The surface that this binder must hold is a problem of mixed chemistry. Greasy side chains offer the driving force of burial, but they sit among acidic groups that repel negative charge and demand polar or positive partners. A good binder has to fill the greasy part snugly while answering the acids around it. The target is an acyl carrier protein from Chitinimonas, or perhaps one domain of it, a member of the family that carries growing acyl chains during fatty acid synthesis. The binder is a nanobody, a single antibody domain that reaches its target mainly through three loops, CDR1, CDR2 and CDR3. Both the structures and the strengths described here are computed, and no experiment stands behind them.

Target sequence: MPSLHDFSGKLLGFISRSFLDGDKQLTVETPLMELNILDSVSVFDIVDFISTEYRIRIPLEEIHPANFHSVVRLEELIFRLADGESGK

Starting nanobody sequence: QVKLQESGGGLVQPGESLTLSCAVSVRLGSRVLYGWYRQAPGKQREMVASITSGGTADYLDSVKGRFTVSRDNTKNTVKLQMNSLKPEDTAIYYCNALHLVSGRRYDYWGQGTQVTVSS

A model of the two together, with the target as the first chain:
């Protein structure tokens, strides 16, 4: 089972390398959609990263701006999916 | 304020077992990752085991099969069963809870408990 303890750090690194040429100013609260760091195409790169690294499949109904607002929002989604929670 | 308090550390011989316990002062509910970390002198702190609020556990490769993390929701505790202890397991062990609420990341740590495995 892939460990979730390093999720935020690994995702920050991926976003920095993939979309920001290694810029180090990113935090877990950075509003990724509002700052145009993520767009409709790069969201699916993140989905693919999460599937590959953590073996967690994000359902299509969860792929929307609120969940991709920031790394911490994505972390909340992943914790929920890993627990199998519905309606929480 | 959430407080974490570890207990159960001590001095043991190689091959022996210890059970660490972490009392969590309030019920955190869902979206929590509980963890046990350890830090030996001169080394970086490393994750040893983690368990989600839903019961999914994960382990450092070197402790797989020897250590088991578990939760008791009724007693609001997180436990680490450590079997077949080796001198390499000597460290201060810390309880951690990572709680995610409304886009905020709350990271809580205990004070640590010493585990020493004689060589």
């Amino acid at each position: 089972m892939p460990s979730l303890h390093d999720f935020s750090g690994k995702l920050l690194g991926f976003i920095s390398r993939s979309f920001l040429d290694g810029d180090k100013q990113l935090t877990v609260e950075t509003p990724l959609m509002e700052l145009n760091i993520l767009d409709s195409v790069s969201v699916f790169d993140i989905v693919d990263f999460i599937s590959t690294e953590y073996r967690i499949r994000i359902p299509l109904e969860e792929i929307h701006p609120a969940n991709f607002h920031s790394v911490v929002r994505l972390e909340e989604l992943i914790f929920r999916l890993a627990d199998g929670e519905s309606g929480k | 304020q959430v407080k974490l308090q570890e207990s159960g550390g001590g001095l043991v011989q190689p091959g022996e077992s210890l059970t660490l316990s972490c009392a969590v002062s309030v019920r955190l509910g869902s979206r929590v990752l509980y963890g046990w970390y350890r830090q030996a002198p001169g080394k970086q702190r490393e994750m040893v085991a983690s368990i989600t609020s839903g019961g999914t556990a994960d382990y450092l490769d070197s402790v797989k099969g020897r250590f088991t993390v578990s939760r008791d929701n009724t007693k609001n505790t997180v436990k680490l069963q450590m079997n077949s202890l080796k001198p390499e397991d000597t460290a201060i062990y810390y309880c951690n809870a990572l709680h995610l609420v409304s886009g905020r990341r709350y990271d809580y740590w205990g004070q640590g408990t010493q585990v020493t495995v004689s060589s």

Residues are numbered sequentially along each chain as shown, not by an antibody scheme. On the target, L4, V72 and F79 supply greasy surface, H5 and S8 add polar groups, and E75, E76 and D83 supply negative charge. Each variant below is compared with the incumbent, the best design up to that point, which at first is the starting nanobody.

## R104->Y in CDR3

The first edit is R104->Y. Binding strength for this variant seems level with the incumbent's, by prediction, so the incumbent stays as it is. In the starting design, the binder's R104 forms a salt bridge with the target's E29. Tyrosine has no charge to offer, and Y104 makes only slight contact with E29, V72 and E76. Since the predicted strength holds without the salt bridge, that bridge probably contributes little here.

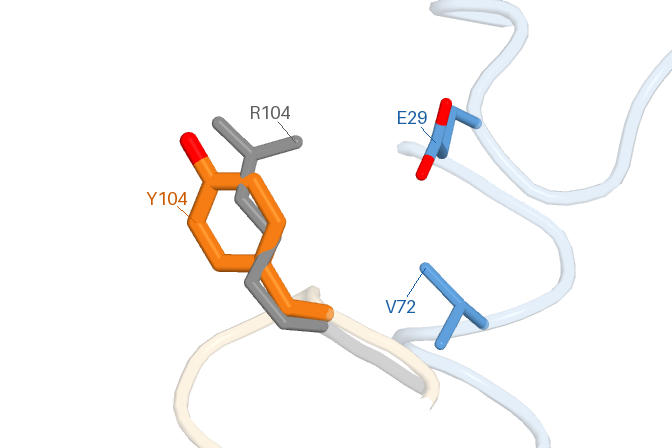
R104->Y in close-up, with the old side chain in gray, the new one in orange and the target's E29 and V72 in blue. The close-ups each come from a single predicted structure, whose polar contacts are dashed; the description keeps to bonds found in a majority of the models.

## R31->K in CDR1

Next comes R31->K, which swaps one positive side chain for another. Against the incumbent, the variant's predicted affinity for the target is higher, and K31 is carried forward. The binder's R31 only grazes the target's E76, F79 and D83, whereas K31 forms a salt bridge with E76. Nearby, binder residue T56 gains a hydrogen bond to D83, L98 now packs against H5 and R105 against S8, while M47 loses its packing on H5 and S53 its hydrogen bond to D83. The new salt bridge is a likely contributor, though arginine carries the same charge, so charge alone can't be the explanation.

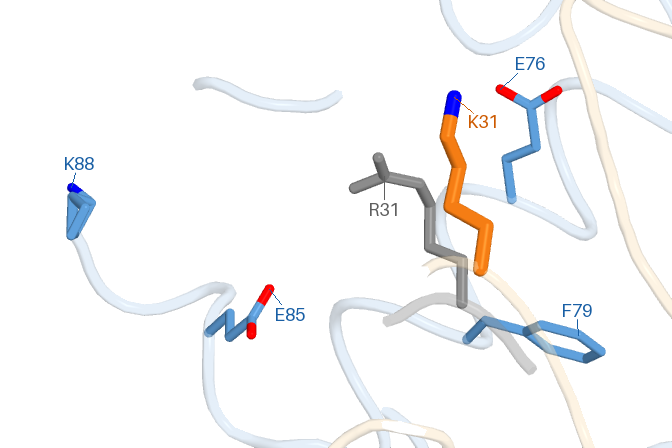
R31->K in close-up, with the target's E76, F79, E85 and K88.

## L33->Q in CDR1

The edit here is L33->Q, a greasy side chain exchanged for a polar one of similar length. The variant's affinity probably sinks far below the incumbent's, and the edit is dropped. L33 of the binder nestles against the target's L4, H5 and F79. With Q33, the prediction no longer settles on a reliable arrangement of the two proteins, so there are no new contacts to read. A plausible reason is that glutamine's polar end is poorly suited to burial against leucine and phenylalanine.

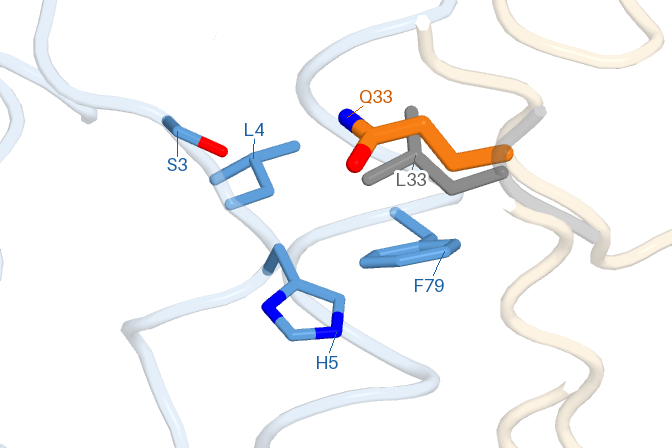
L33->Q in close-up, with the target's S3, L4, H5 and F79.

## L100->F in CDR3

L100->F keeps the side chain greasy but makes it larger and aromatic. In our computational screen, it was predicted to weaken binding greatly, and L100 is retained. In the incumbent, L100 lies against the target's E75, E76 and F79. No dependable placement emerges for F100. Phenylalanine is greasy enough, so its bulk is the likelier difficulty.

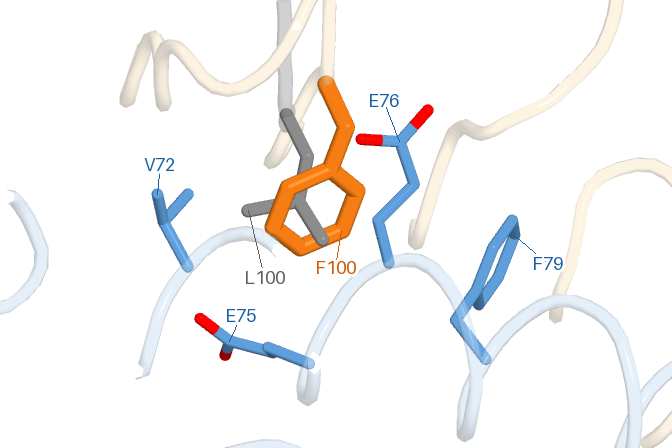
L100->F in close-up, with the target's V72, E75, E76 and F79.

## L33->F in CDR1

L33->F returns to the CDR1 leucine, this time with an aromatic replacement. Binding strength for the variant seems far lower than the incumbent's, as predicted, and L33 stays. The position is the one that touches the target's L4, H5 and F79, and once more the model finds no pose worth trusting. Glutamine failed here while being polar; phenylalanine is not polar, which suggests that the position is also sensitive to size and shape.

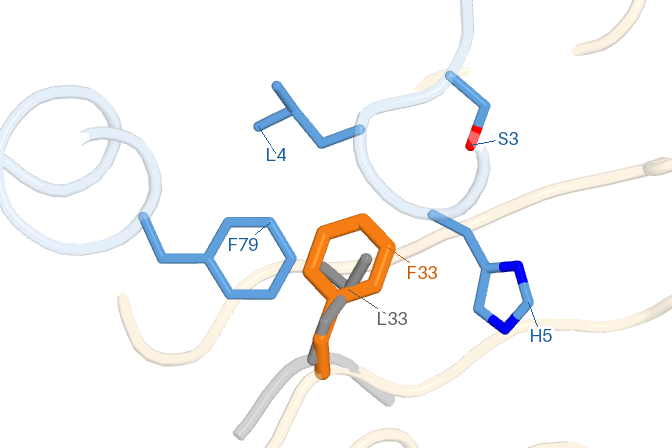
L33->F in close-up, with the target's S3, L4, H5 and F79.

## R105->P in CDR3

R105->P replaces a long, charged side chain with a short, rigid, uncharged one. Predicted affinity for the target falls far below the incumbent's, and the edit is not kept. The binder's R105 does a great deal: it forms a salt bridge with the target's E75, hydrogen bonds to S8 and to the backbone of H5, and packs against S8, V28 and E75. The variant yields no reliable pose. Proline's side chain can supply neither the charge nor the hydrogen bonds, which probably accounts for much of the loss.

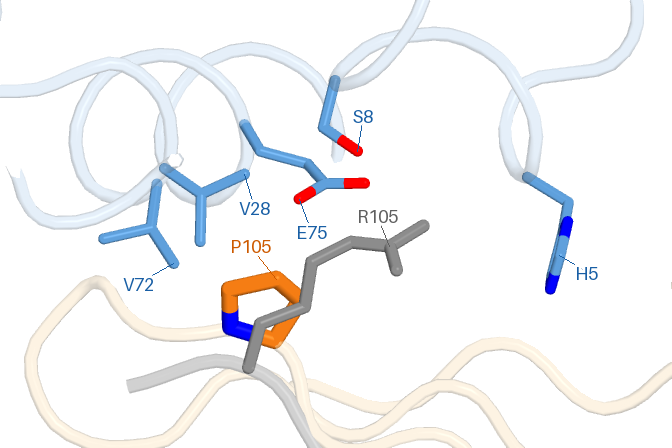
R105->P, laid onto the earlier design's pose, with the target's H5, S8, V28, V72 and E75.

## K31->H in CDR1

K31->H tests the newly adopted lysine against histidine. The variant's affinity probably sinks below the incumbent's, so K31 remains. The salt bridge from K31 to the target's E76 disappears, and H31 makes a hydrogen bond to E85 instead. Elsewhere on the binder, M47 regains packing on H5 and D58 on S3, but T56 loses its hydrogen bond to D83, L98 its packing on H5 and R104 its packing on E29. Histidine is mostly uncharged at neutral pH, so it is likely a weaker partner for an acidic surface.

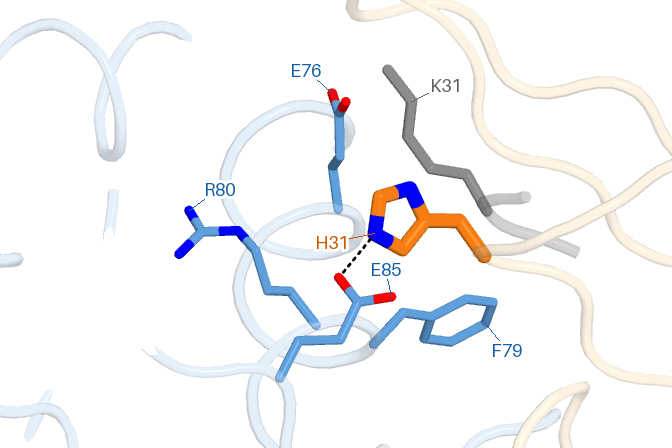
K31->H in close-up, with the target's E76, F79, R80 and E85.

## L100->V in CDR3

L100->V trims the side chain at a position where a larger one has already been tried. In our computational screen, it was predicted to strengthen binding, and V100 joins K31 in the incumbent. V100 touches the same target residues as L100 did: E75, E76 and F79. The differences lie elsewhere. K31 now also packs against F79 and R80, and its backbone hydrogen bonds to D83; in exchange, T52 and T56 lose their hydrogen bonds to D83, and R104 its packing on E29. It may be that the smaller valine lets the binder settle in a way that gives K31 more to do.

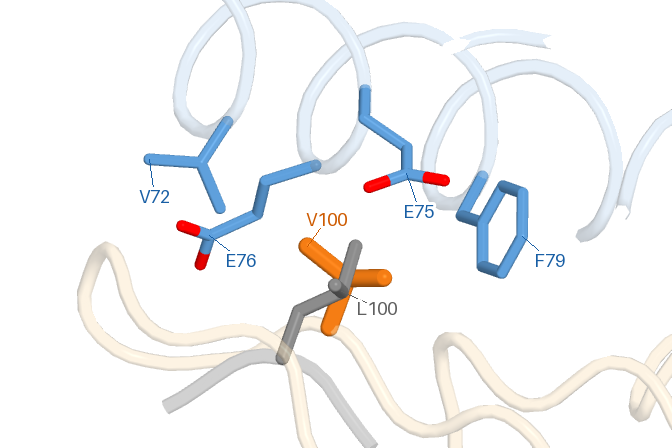
L100->V in close-up, with the target's V72, E75, E76 and F79.

## S30->K in CDR1

S30->K places a second lysine beside K31. Binding strength for the variant seems level with the incumbent's, by prediction, and S30 is left in place. The binder's S30 merely brushes the target's D83, while K30 forms a salt bridge with E85. A new charge pair that brings no predicted gain may be paying for itself and no more, since a charged side chain must give up water to form one.

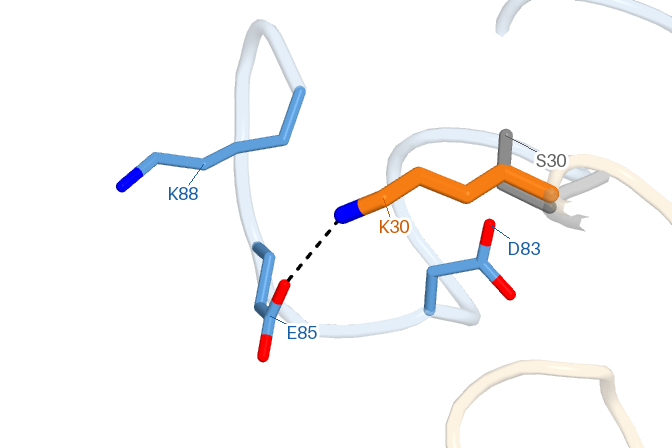
S30->K in close-up, with the target's D83, E85 and K88.

## V101->T in CDR3

V101->T exchanges a greasy side chain for a polar one of nearly the same size. Predicted affinity is higher than the incumbent's, and T101 is carried forward with K31 and V100. The contacts don't explain why. V101 has only marginal contact with the target's E76, T101 has the same, and no other listed contact changes.

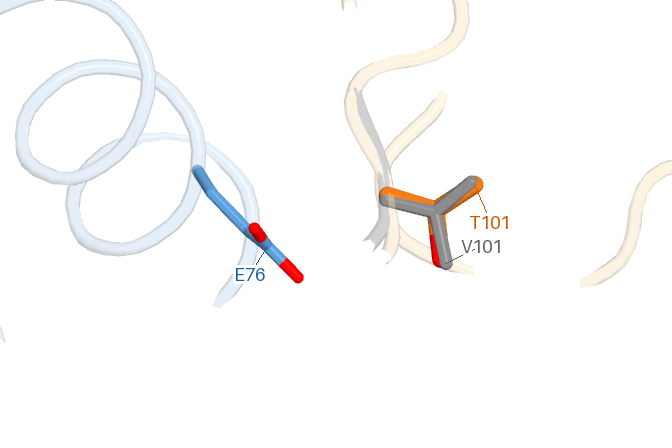
V101->T in close-up, with the target's E76.

## T52->F in CDR2

T52->F puts a large aromatic ring where a small polar side chain had been. The variant's affinity probably sinks below the incumbent's, and T52 is kept. In the incumbent, T52 has only faint contact with the target's A82. F52 packs against L4, F79, A82 and D83, a far larger set, yet K31 loses its packing on E76. The added greasy contact apparently doesn't repay the disturbance to its neighbor.

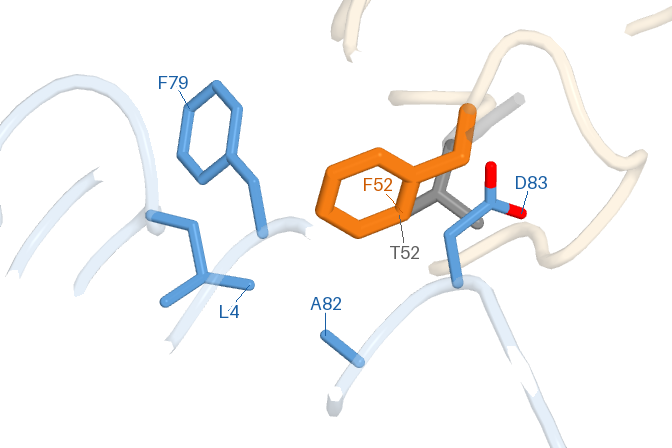
T52->F in close-up, with the target's L4, F79, A82 and D83.

## V100->L in CDR3

V100->L puts the original leucine back, now in the company of T101. In our computational screen, it was predicted to weaken binding greatly, so V100 stays. L100 rests on the same target residues as V100: E75, E76 and F79. T52 regains a hydrogen bond to D83, and T56 gains one to the backbone of A82, but K31 loses its packing on F79 and R80 and its backbone hydrogen bond to D83. This mirrors the earlier exchange, and again suggests that leucine's extra bulk costs K31 its better placement.

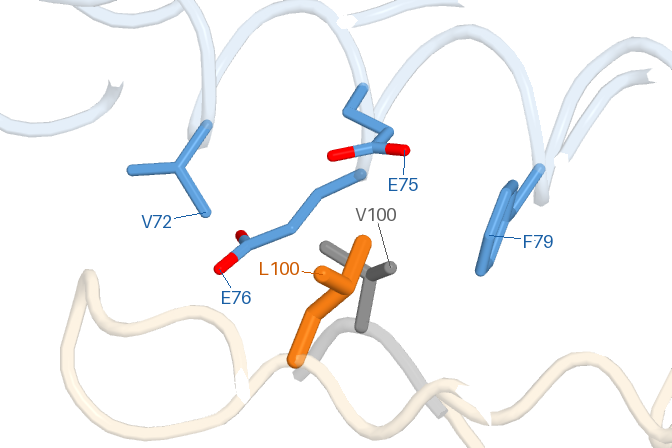
V100->L in close-up, with the target's V72, E75, E76 and F79.

## G103->K in CDR3

G103->K gives a side chain to a residue that had none. Binding strength for the variant seems far lower than the incumbent's, as predicted, and G103 is retained. The backbone of G103 hydrogen bonds to the target's E76. K103 loses that bond and has only light contact with E29 and V72, although the neighboring R104 gains a salt bridge with E29. A side chain here probably prevents the backbone from meeting E76, and lysine's positive charge does not make up for it.

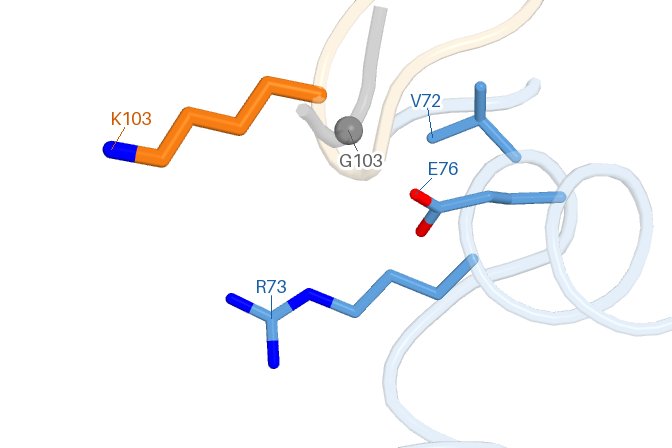
G103->K in close-up, with the target's V72, R73 and E76.

## R105->K in CDR3

R105->K preserves the positive charge and changes the group that carries it. Predicted affinity falls far below the incumbent's, and R105 remains. K105 keeps nearly everything: the salt bridge with the target's E75, the hydrogen bond to S8, and the packing on V72 and E75. Only the hydrogen bond to the backbone of H5 is missing. Arginine's larger head group can make more hydrogen bonds at once than lysine's, which fits that single loss, though the drop looks large for one contact.

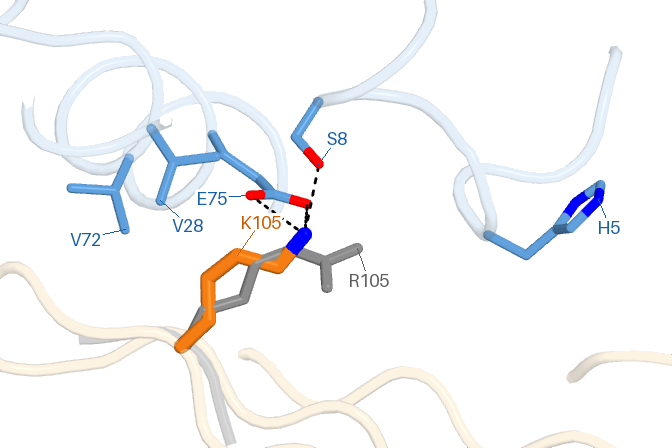
R105->K in close-up, with the target's H5, S8, V28, V72 and E75.

## L98->K in CDR3

L98->K sets a charged side chain in place of a greasy one. The variant's affinity probably sinks far below the incumbent's, and L98 is kept. The binder's L98 packs against the target's H5 and F79; for K98, the model gives no trustworthy pose. Burying a charge against phenylalanine is costly, which is the likely objection to lysine here, despite the acids nearby.

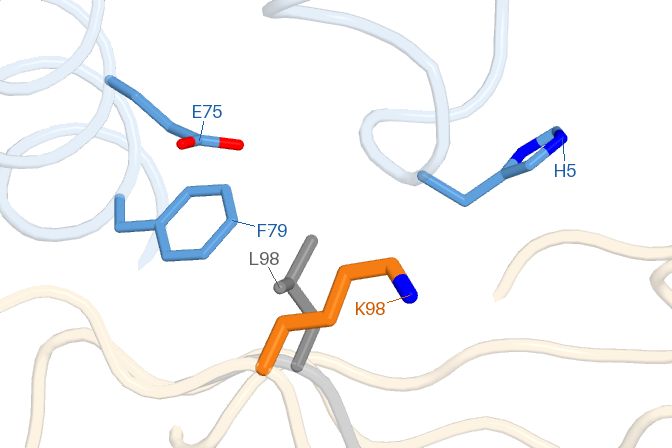
L98->K in close-up, with the target's H5, E75 and F79.

## G54->L in CDR2

G54->L adds a bulky, greasy side chain to another glycine. In our computational screen, it was predicted to weaken binding, and G54 stays. The backbone of G54 hydrogen bonds to the target's D83. L54 packs against D83 instead, and the hydrogen bond is gone. A greasy side chain is probably a poor substitute for a hydrogen bond to an acid.

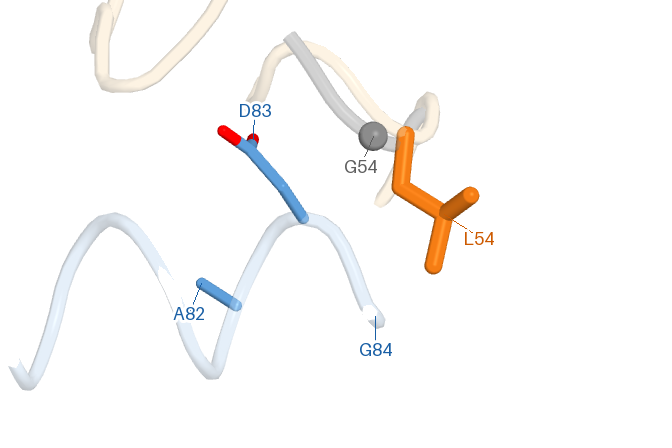
G54->L in close-up, with the target's A82, D83 and G84.

## R104->S in CDR3

R104->S goes back to the first position tested, with a small polar replacement. Binding strength for the variant seems level with the incumbent's, by prediction, and R104 is retained. In the current incumbent, R104 has only slight contact with the target's V72, and S104 has the same. With so little contact to lose, a neutral result is unsurprising.

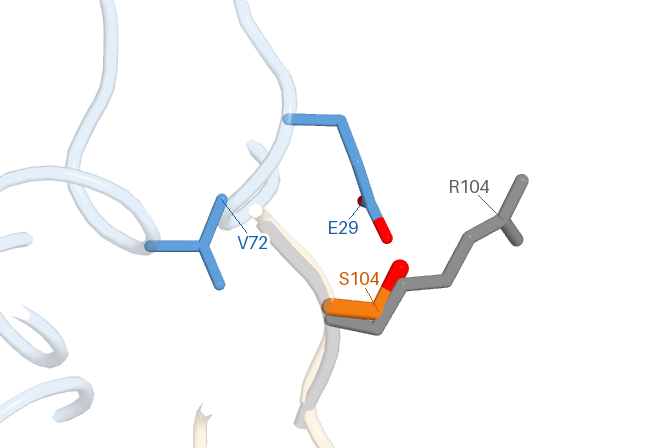
R104->S in close-up, with the target's E29 and V72.

## R105->I in CDR3

R105->I removes the charge but leaves a fairly bulky, greasy side chain. Predicted affinity for the target drops far below the incumbent's, and R105 holds its place. Its salt bridge with E75 and its hydrogen bonds to S8 and the backbone of H5 have no counterpart in isoleucine, and no reliable pose is found. Greasy packing alone probably can't replace the polar contacts here.

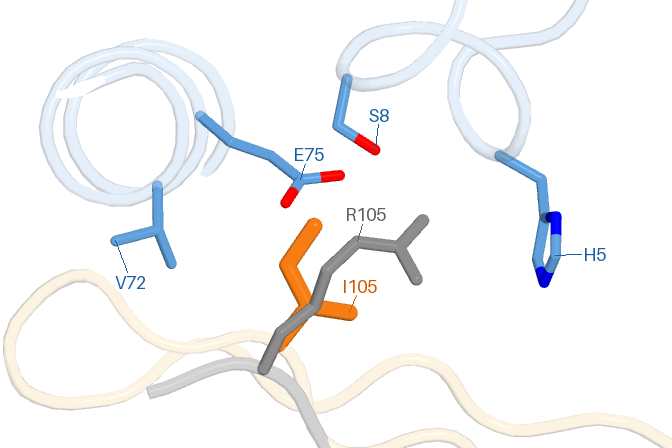
R105->I, laid onto the earlier design's pose, with the target's H5, S8, V72 and E75.

## G103->S in CDR3

G103->S tries one of the smallest side chains available. The variant's affinity probably sinks far below the incumbent's, and the edit is set aside. As with lysine, the backbone hydrogen bond to the target's E76 is lost, leaving faint contact with E29 and V72; the binder's Y37 also loses its packing on H5. Because a small, uncharged side chain does as badly as a long, charged one, the position probably needs the freedom that only glycine has.

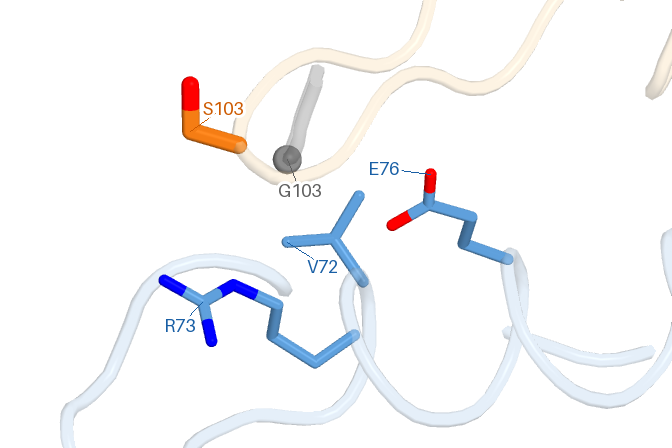
G103->S in close-up, with the target's V72, R73 and E76.

## The design that emerges

The best design carries three edits, R31->K, L100->V and V101->T, and its predicted binding is far stronger than that of the starting nanobody.

Final nanobody sequence: QVKLQESGGGLVQPGESLTLSCAVSVRLGSKVLYGWYRQAPGKQREMVASITSGGTADYLDSVKGRFTVSRDNTKNTVKLQMNSLKPEDTAIYYCNALHVTSGRRYDYWGQGTQVTVSS

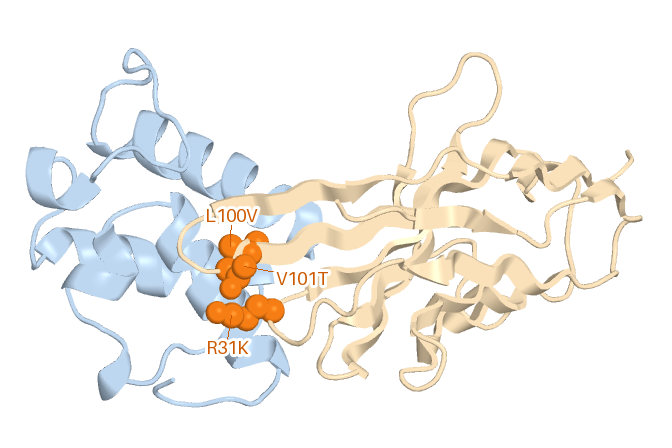
The whole final complex, with the target in pale blue, the binder in pale orange and the side chains that differ from the start as orange spheres.

## What this target wants from a binder

The predictions favor a compact greasy core surrounded by precise polar contacts. At the core, leucine at 33 and 98 meets the target's H5 and F79, with L33 also reaching L4. Neither glutamine nor phenylalanine is tolerated at 33, nor lysine at 98. Position 100 favors valine: leucine is predicted to be weaker and phenylalanine did poorly, so less bulk looks better.

Around that core, the acids ask for specific partners. Lysine at 31 is preferred to arginine or histidine and engages E76. Arginine at 105 appears essential, since lysine, proline and isoleucine all fall far short; even keeping the charge is not enough. Glycines at 54 and 103 offer their backbones to D83 and E76, and the side chains tried there are predicted to do harm.

Other positions give less guidance. Position 104 accepts arginine, tyrosine or serine with little predicted effect, and lysine at 30 brings no gain despite its salt bridge. Threonine at 101 is favored over valine for reasons the contacts don't reveal. What the predictions advise against is bulk at 33, 52 or 100, charge in the greasy core, and the assumption that more contacts must mean stronger binding.